# Tuning a nanobody against a polymerase beta nucleotidyltransferase domain

The target was a bacterial polymerase beta nucleotidyltransferase domain-containing protein.

Target sequence: MNPFGISAKSFRLLTEAFDRYPEVEEVLVFGSRAKGNFQTGSDIDLAIKGARCTLKTAIDIAGYLNEEIPIPYYTDVVYYEGLKNEDLKAHIDRVGKPLFTPTADSVPPRSSLSR

Starting nanobody, numbered sequentially along the chain: QVQLQESGGGLVQAGGSLRLSCAASGNISSIRNTGWYRQAPGKEREFVAGITRYGLLYYADSVKGRFTISRDNAKNTVYLQMNSLKPEDTAVYYCAVLLPGRPGRRTEPDYWGQGTQVTVSS

In silico complex, binder last:
């Protein structure tokens, strides 16, 4: 269904979770699920972006996703702007695909209006 | 419980170097995610550097290229090597363990050391 192999239920749970963190401006998927060579049990590799994000933001989100919501995937979350590792940043830049962007000023219930 | 003890602070001339240590004791899980923070008089505590349990390194823009965080797992100790120090680096430096918080909880470390003073004179 989605190009990342994430179920519609899990995708909704992920996006609802990201909305709980107002400092997050964008979430990218990277790694195998962004490249399309994932296996059923592959992790979901996530990079968070935002001027107000910190390392703690990434740790909090990973903990919530892995321990508190009922998704059958393990997630790895990195804070993009603070990363020192240039090879990892280049990988994210090359293969990263948007998973979530908050809609601060728009009408949130897009799914209930029109397609 | 985790106890954190900073050491290595002191007075140094601008351009000099100091190495801070953060030794963890108690429950061995203290090696997970560790950060250094600092607080100058009259200012908010700010993030300086972090190392995740998987070894990813993070730095604040103000210290990139000058400070290096590292970890010795055998000693349960995290280090902050501070080079090219400036008077603006003057602060109490704290180490902290970064545990996952729940949504609605503030994004703050759960365990803090008592801090070590770093003073950089011009």
């Amino acid at each position: 269904m989605n190009p990342f192999g994430i179920s519609a239920k899990s995708f909704r749970l992920l996006t609802e979770a990201f909305d709980r963190y107002p400092e997050v401006e964008e979430v990218l998927v990277f790694g195998s699920r962004a490249k399309g060579n994932f296996q059923t049990g592959s992790d979901i590799d996530l990079a968070i972006k935002g001027a107000r994000c910190t390392l703690k933001t990434a740790i909090d989100i990973a903990g919530y996703l892995n321990e508190e919501i009922p998704i059958p995937y393990y997630t790895d979350v990195v804070y993009y702007e603070g990363l020192k590792n240039e090879d990892l940043k280049a990988h994210i830049d090359r293969v990263g695909k948007p998973l979530f962007t908050p809609t601060a000023d728009s009408v949130p219930p897009r799914s209930s209006l029109s397609r | 419980q985790v106890q954190l003890q900073e050491s290595g602070g002191g007075l140094v001339q601008a351009g000099g170097s100091l190495r801070l240590s953060c030794a963890a004791s108690g429950n061995i899980s203290s090696i997970r995610n560790t950060g250094w923070y600092r607080q100058a008089p009259g200012k908010e505590r700010e993030f300086v550097a972090g190392i995740t349990r998987y070894g990813l390194l993070y730095y604040a823009d103000s210290v990139k290229g000058r400070f290096t965080i590292s970890r010795d797992n055998a000693k349960n100790t995290v280090y902050l090597q501070m080079n090219s120090l400036k008077p603006e680096d003057t602060a109490v430096y704290y180490c902290a363990v970064l545990l996952p918080g729940r949504p609605g909880r503030r994004t703050e470390p759960d365990y803090w050391g008592q801090g070590t003073q770093v003073t950089v004179s011009s």

All structures and binding outcomes here were predicted by computer, and none has been measured.

## Tyr58 and the CDR3 loop

Per the model, Y58F+G101S probably impaired recognition of the target severely. The binder's Tyr58, in CDR2, had rested against target Leu55, Tyr79, Gly82 and Leu83 and hydrogen-bonded to the Tyr79 backbone. Its Gly101, in CDR3, had made a backbone hydrogen bond to target Asp60. The mutant could not be placed reliably, perhaps because phenylalanine lacks the hydroxyl or serine restricts the loop. The starting design remained the current lead.

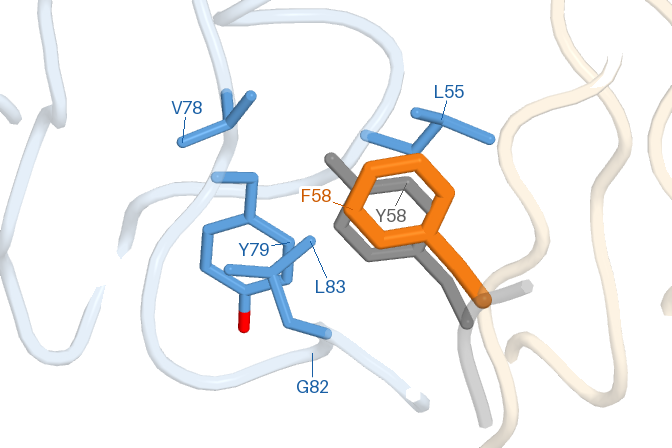
Y58F beside target Leu55, Tyr79, Gly82 and Leu83, with the old side chain gray, the new one orange and the target's residues blue. Throughout, dashed lines are the polar contacts of just the one model drawn; the text counts only contacts that most of the models share.

Y58G+T107P left the nanobody a much weaker predicted binder, with no dependable pose. Glycine removed the entire Tyr58 ring, while proline replaced a CDR3 threonine that had leaned on target Lys56. Lost packing or a stiffened loop could each explain the result.

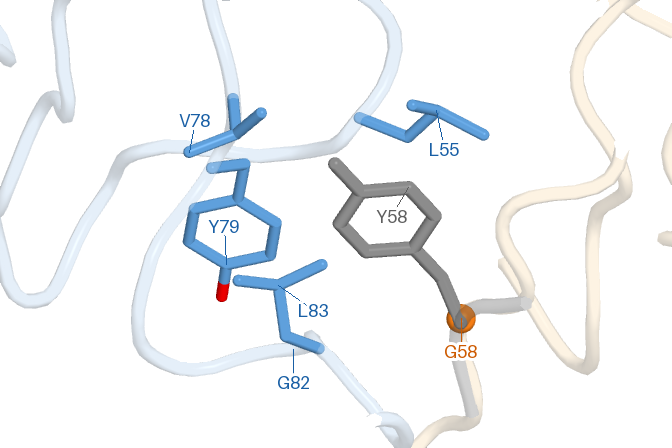
Y58G laid onto the earlier pose, near target Leu55, Tyr79 and Leu83.

What G101P+P109W produced was far weaker predicted binding, and the model found no convincing placement. Proline has no backbone NH to donate, which may have cost binder position 101 its bond to target Asp60. Tryptophan also added bulk in CDR3, where Pro109 had only grazed target Lys56.

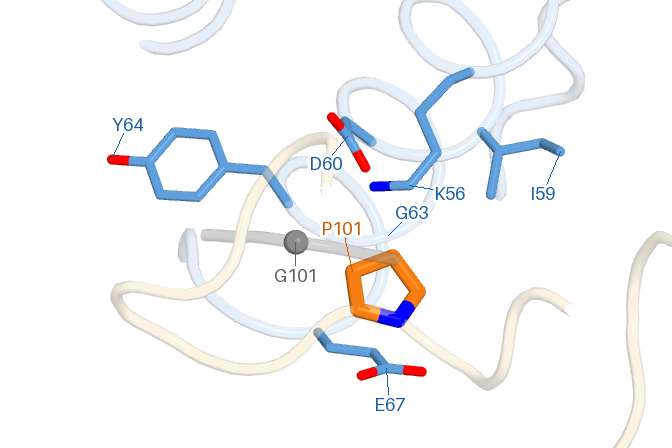
G101P laid onto the earlier pose, near target Asp60, Gly63 and Tyr64.

## CDR2 along target Gly82 and Lys84

For Y59H+T107H, the computed verdict was an improved binder. In CDR2, His59 did what the tyrosine had done, bonding backbone to backbone with target Gly82 and packing against target Lys84. His107 only brushed target Lys56, a looser contact than the threonine's.

The new contacts lay elsewhere: binder Leu56 settled against target Leu83, and binder Lys64 formed a salt bridge with target Glu86. These may account for the gain, though neither substitution can be credited alone. Both were carried forward in the current lead.

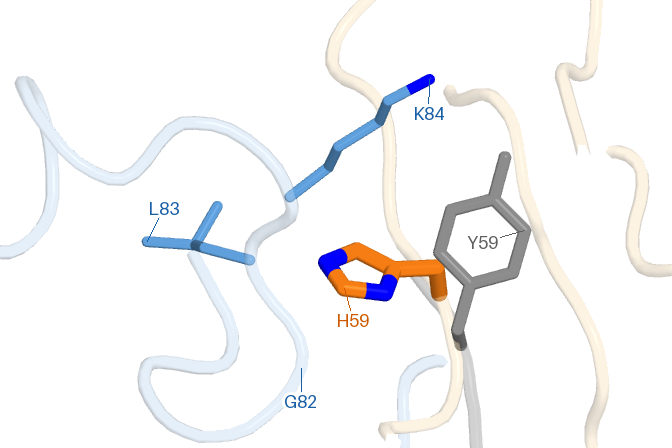
Y59H beside target Gly82, Leu83 and Lys84.

## The binder's loops around target Ile59 and Lys84

With N33D+D110S, binding was expected to fall far below that of the current lead, and the pose became uncertain. The binder's Asn33, in CDR1, had lain against target Ile59, where a charged aspartate might be costly to bury. Asp110 in CDR3 had no lasting target contact, so any effect there was presumably indirect.

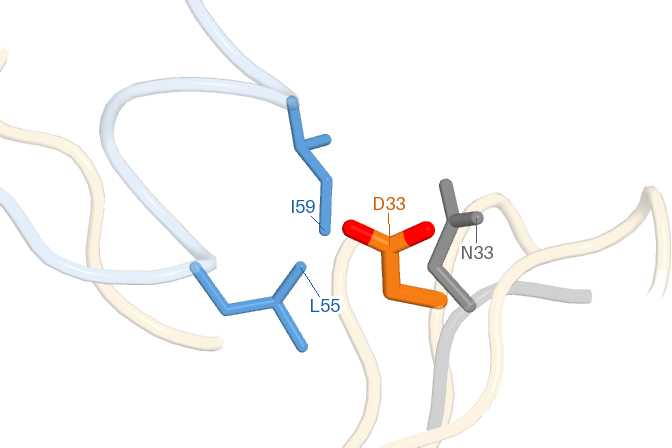
N33D laid onto the earlier pose, near target Leu55 and Ile59.

For predicted binding, L57Q+R106W was strongly detrimental, leaving no trustworthy pose. The binder's Leu57, in CDR2, had held target Lys84 through both packing and a backbone hydrogen bond. Polar glutamine may suit the greasy stem of a lysine less well. Arg106 had no regular contact, but tryptophan could have disturbed CDR3.

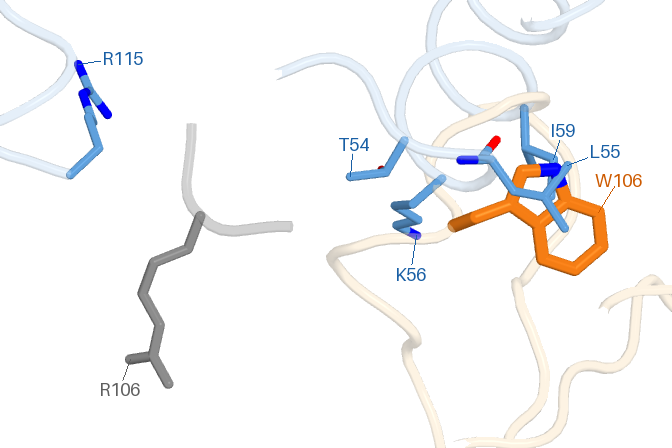
R106W laid onto the earlier pose, near target Leu55, Lys56 and Ile59.

According to the model, P103I+G104W probably did major damage to recognition. The binder's Pro103, in CDR3, had nestled against target Arg20, Tyr21 and Tyr64, while Gly104 had no stable contact. Proline and glycine often shape a turn together, so replacing both may explain why no clear pose emerged.

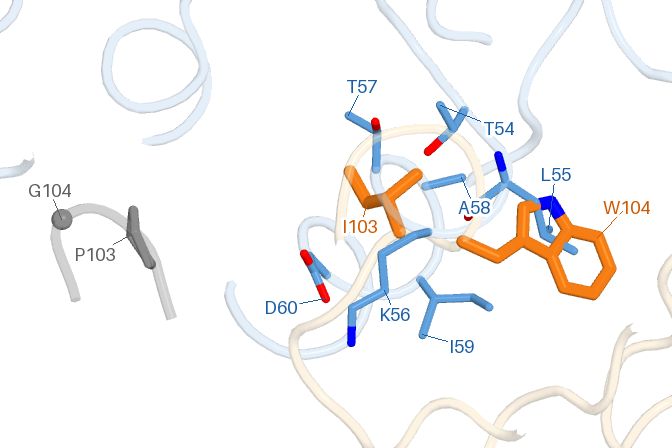
P103I+G104W laid onto the earlier pose, near target Lys56, Ile59 and Asp60.

L57M+G104D made the nanobody a far weaker binder in the prediction, again without a settled pose. Methionine kept binder position 57 hydrophobic, a mild change beside target Lys84, while aspartate put a charge and a side chain on the flexible position 104. The contacts do not reveal which mattered.

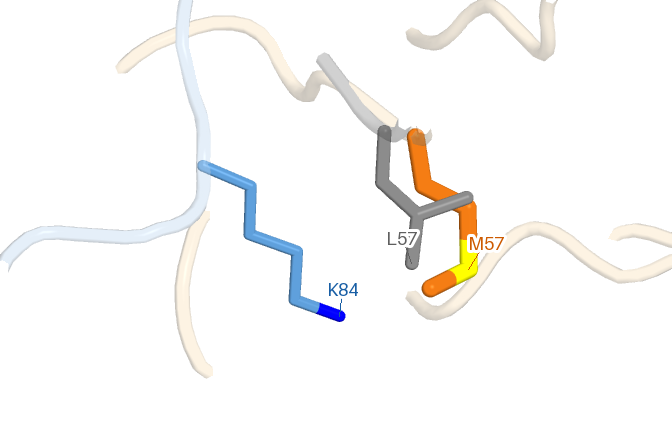
L57M laid onto the earlier pose, next to target Lys84.

## CDR3 and the target helix from Lys56 to Glu68

The result of P100K+H107M was much weaker modelled binding, with no reliable placement. The binder's Pro100 had fitted against Ile59 and Gly63 on the target helix, a compact, nonpolar spot that seems ill suited to a long, charged lysine. Methionine replaced a histidine that only skimmed target Lys56.

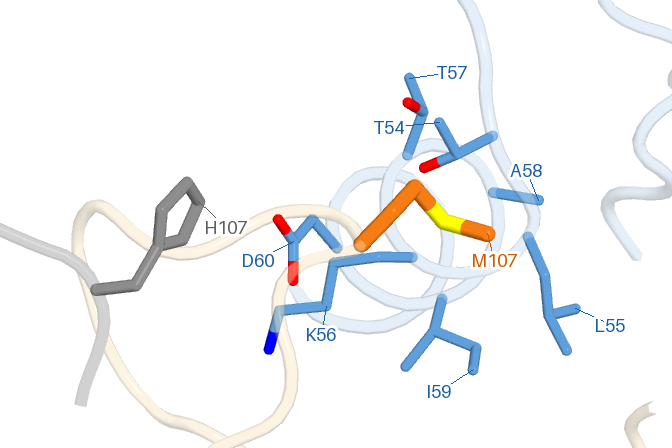
H107M laid onto the earlier pose, near target Leu55, Lys56 and Asp60.

The predicted verdict on G101P+P103L was a badly impaired binder of uncertain pose. The mutant put a rigid ring where binder Gly101 had bonded to target Asp60 and removed the one that had sat against target Arg20, Tyr21 and Tyr64. Relocating a proline this way plausibly reshaped CDR3.

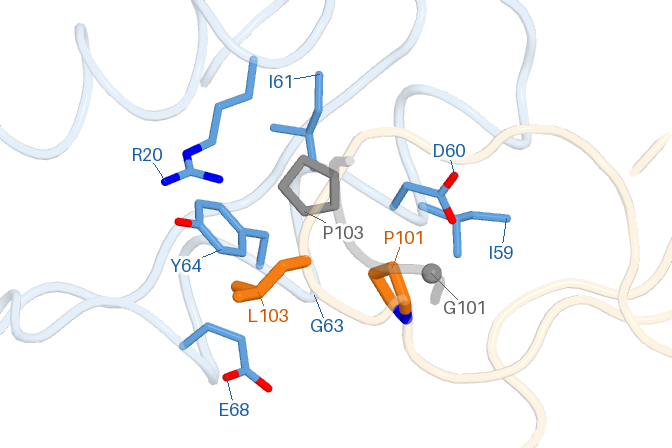
G101P+P103L laid onto the earlier pose, near target Arg20, Asp60 and Tyr64.

Once Y54H+R102G was introduced, expected binding dropped steeply and the model could not settle on a pose. The binder's Tyr54, in CDR2, had hydrogen-bonded to target Tyr74, which a shorter histidine might not reach. Binder Arg102 had formed a salt bridge with target Glu68 in the starting design but had no persistent contact in the current lead. Glycine there may simply have loosened CDR3.

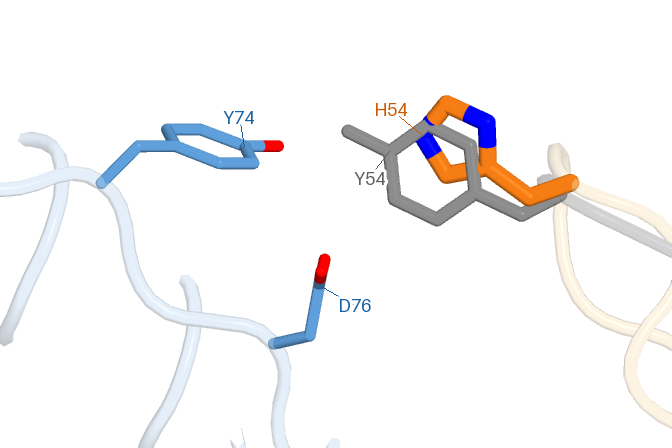
Y54H laid onto the earlier pose, near target Tyr74 and Asp76.

N33S+L99W was highly detrimental to computed binding and gave no credible pose. Serine shortened the binder side chain lying against target Ile59. The binder's Leu99, in CDR3, had bonded to target Lys56 through its backbone, which tryptophan could do in principle, but the larger ring may have crowded the loop.

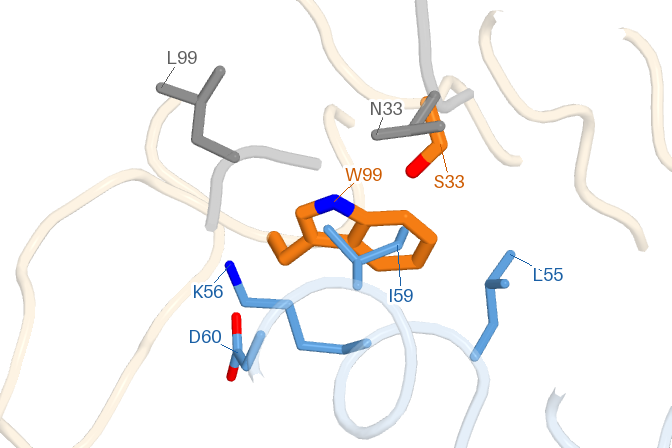
N33S+L99W laid onto the earlier pose, near target Lys56, Ile59 and Asp60.

Per the model, P100L+G104Y probably weakened recognition greatly, and its placement was unresolved. Leucine is nonpolar enough for target Ile59 and Gly63, but it lacks the backbone constraint of binder Pro100. Tyrosine also removed the freedom of binder Gly104, so loop shape is a reasonable suspect.

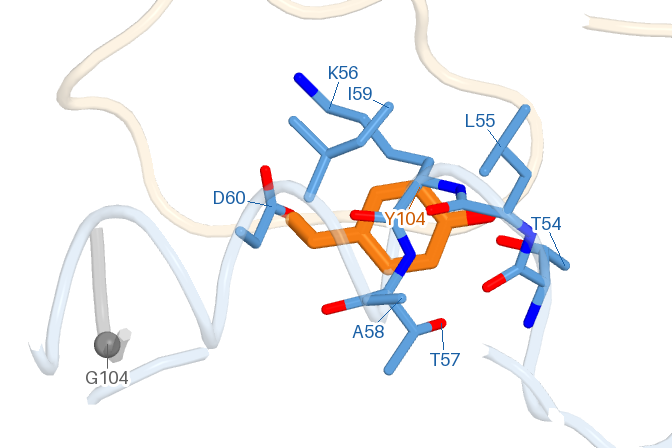
G104Y laid onto the earlier pose, near target Lys56, Ile59 and Asp60.

## CDR2 from target Asp76 to Asn85, with accompanying CDR3 positions

Y58W+H107K left a much poorer predicted binder, with no firm pose. Tryptophan is aromatic, but may not reproduce the fit of binder Tyr58 among target Leu55, Tyr79, Gly82 and Leu83, or its hydrogen bond. Lysine at binder position 107 also brought a positive charge near target Lys56.

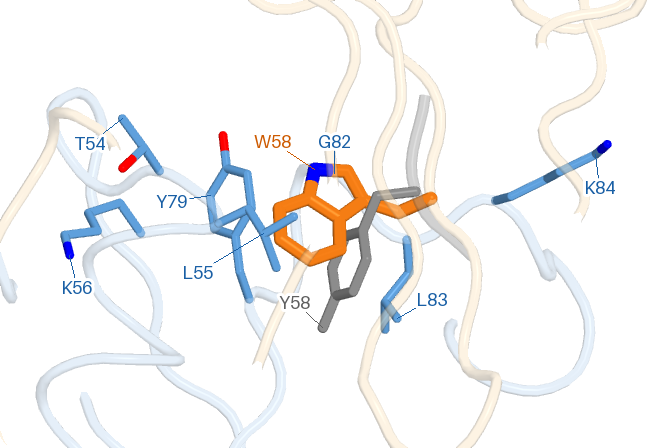
Y58W laid onto the earlier pose, near target Leu55, Tyr79 and Leu83.

What H59E+D110E yielded was far weaker predicted binding, this time in a shifted pose. Binder Glu59 kept none of the histidine's hold on target Gly82 and Lys84, and binder Leu56 came away from target Leu83. Binder position 110 had no consistent contact before or after. Glutamate would seem a natural partner for Lys84, and the contacts do not explain the shift.

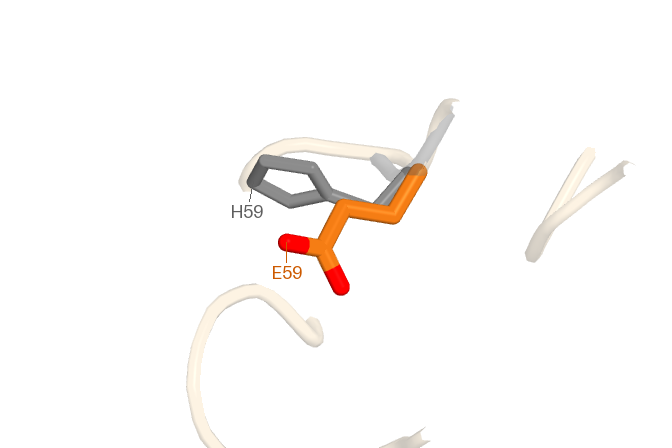
H59E with the old binder laid onto the new pose, where no target residue is close enough to be drawn.

For P103R+H107G, the model's verdict was a severely impaired binder that it could not position with confidence. Arginine replaced the compact binder Pro103 beside target Arg20, risking repulsion as well as a change in loop shape. Glycine removed the histidine's faint contact with target Lys56.

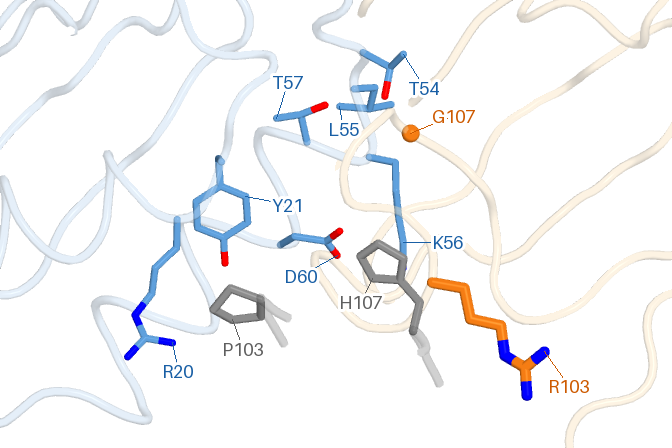
P103R+H107G laid onto the earlier pose, near target Arg20, Tyr21 and Lys56.

With Y58M+G101H, binding was expected to decrease sharply relative to the current lead, and no dependable pose appeared. Methionine offered neither the ring nor the hydroxyl that binder Tyr58 had presented to the target around Tyr79. Histidine added bulk where binder Gly101 had approached target Asp60. Either could have been responsible.

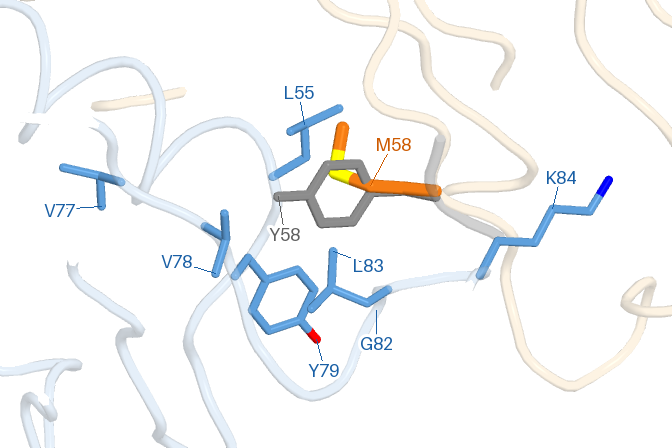
Y58M laid onto the earlier pose, near target Leu55, Tyr79 and Leu83.

For predicted binding, Y54R+H59E was beneficial. Binder Arg54 traded the tyrosine's hydrogen bond to target Tyr74 for packing and a salt bridge with target Asp76. Binder Glu59 kept the backbone bond to target Gly82 and the packing on target Lys84, and added a salt bridge to that lysine. The binder's framework Phe67 also gained a backbone hydrogen bond to Lys84.

Complementary charges plausibly drove the gain. However, H59E had fared badly alongside D110E, so its value appears to depend on what accompanies it. This mutant became the current lead, with His107 retained.

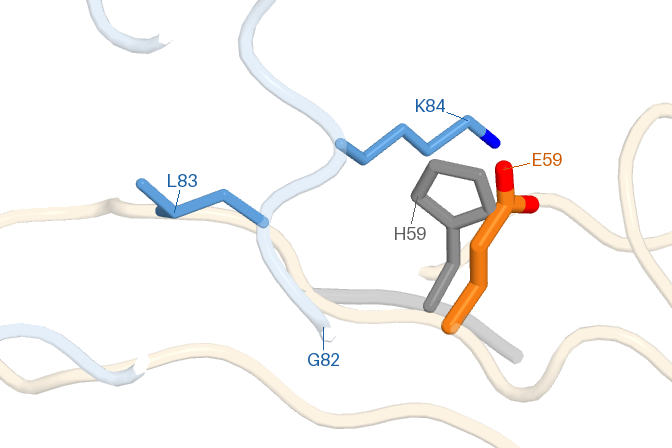
H59E beside target Gly82, Leu83 and Lys84.

By the model's estimate, L57F+P103D probably impaired recognition heavily, leaving the pose in doubt. Binder Leu57 had packed against target Lys84 and made backbone hydrogen bonds to Lys84 and Asn85, which a bulky ring might disrupt. Aspartate could in principle pair with target Arg20, but it sacrificed the Pro103 ring that also met target Tyr21 and Tyr64.

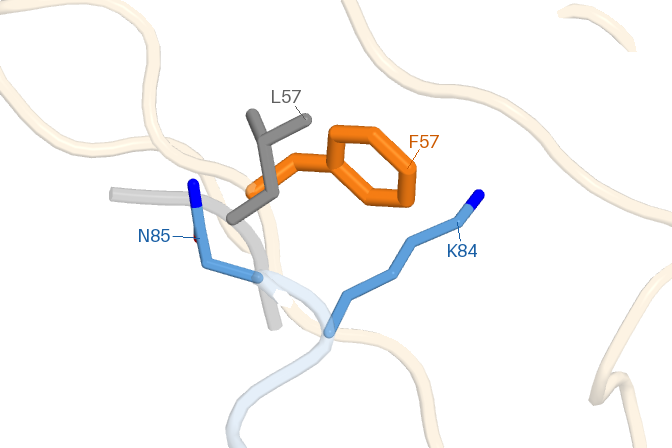
L57F laid onto the earlier pose, near target Lys84 and Asn85.

## The whole interface

The best design was the Y54R+H59E mutant, which differed from the start by Y54R+Y59E+T107H. It was predicted to bind far better than the starting nanobody, with a confidently modelled interface.

Final sequence: QVQLQESGGGLVQAGGSLRLSCAASGNISSIRNTGWYRQAPGKEREFVAGITRRGLLYEADSVKGRFTISRDNAKNTVYLQMNSLKPEDTAVYYCAVLLPGRPGRRHEPDYWGQGTQVTVSS

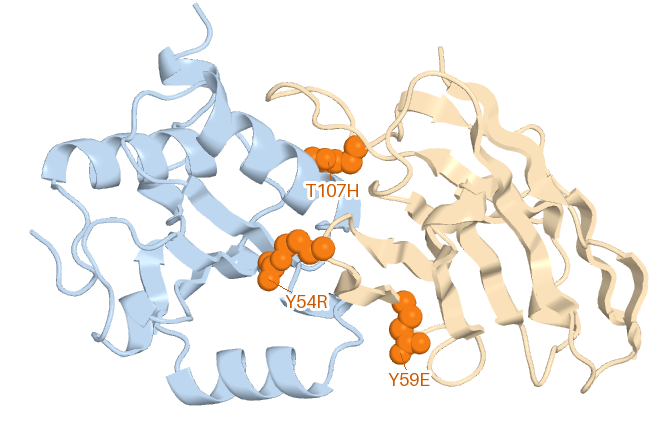
The final complex, with the target pale blue, the binder pale orange and the side chains that differ from the start as orange spheres.

In CDR2, the predictions favored charges that complement the target: arginine at binder position 54 for Asp76, and glutamate at 59 for Lys84, adopted together. Between them, they favored binder Leu56 against target Val78 and Leu88, Leu57 along target Lys84 and Asn85, and a tyrosine at 58 to supply both packing and a hydrogen bond at target Tyr79.

The target's Leu55 and Ile59 were covered by uncharged binder side chains: Asn33, Phe47 and Leu98. In CDR3, the predictions favored Leu99 and a small Gly101 making backbone bonds to target Lys56 and Asp60, with Arg102 pairing with target Glu68. They also favored compact prolines, at 100 against target Ile59 and Gly63 and at 103 against target Arg20, Tyr21 and Tyr64. Binder His107 was carried along without a clear role in the final interface.

The changes to avoid, on these predictions, are replacing binder Asn33, Leu57, Tyr58 or either of those prolines, and adding side chains at Gly101 or Gly104, even though the latter made no lasting contact. Every substitution was tried as part of a pair, so these are cautions drawn from recurring patterns and do not prove that any single position is indispensable.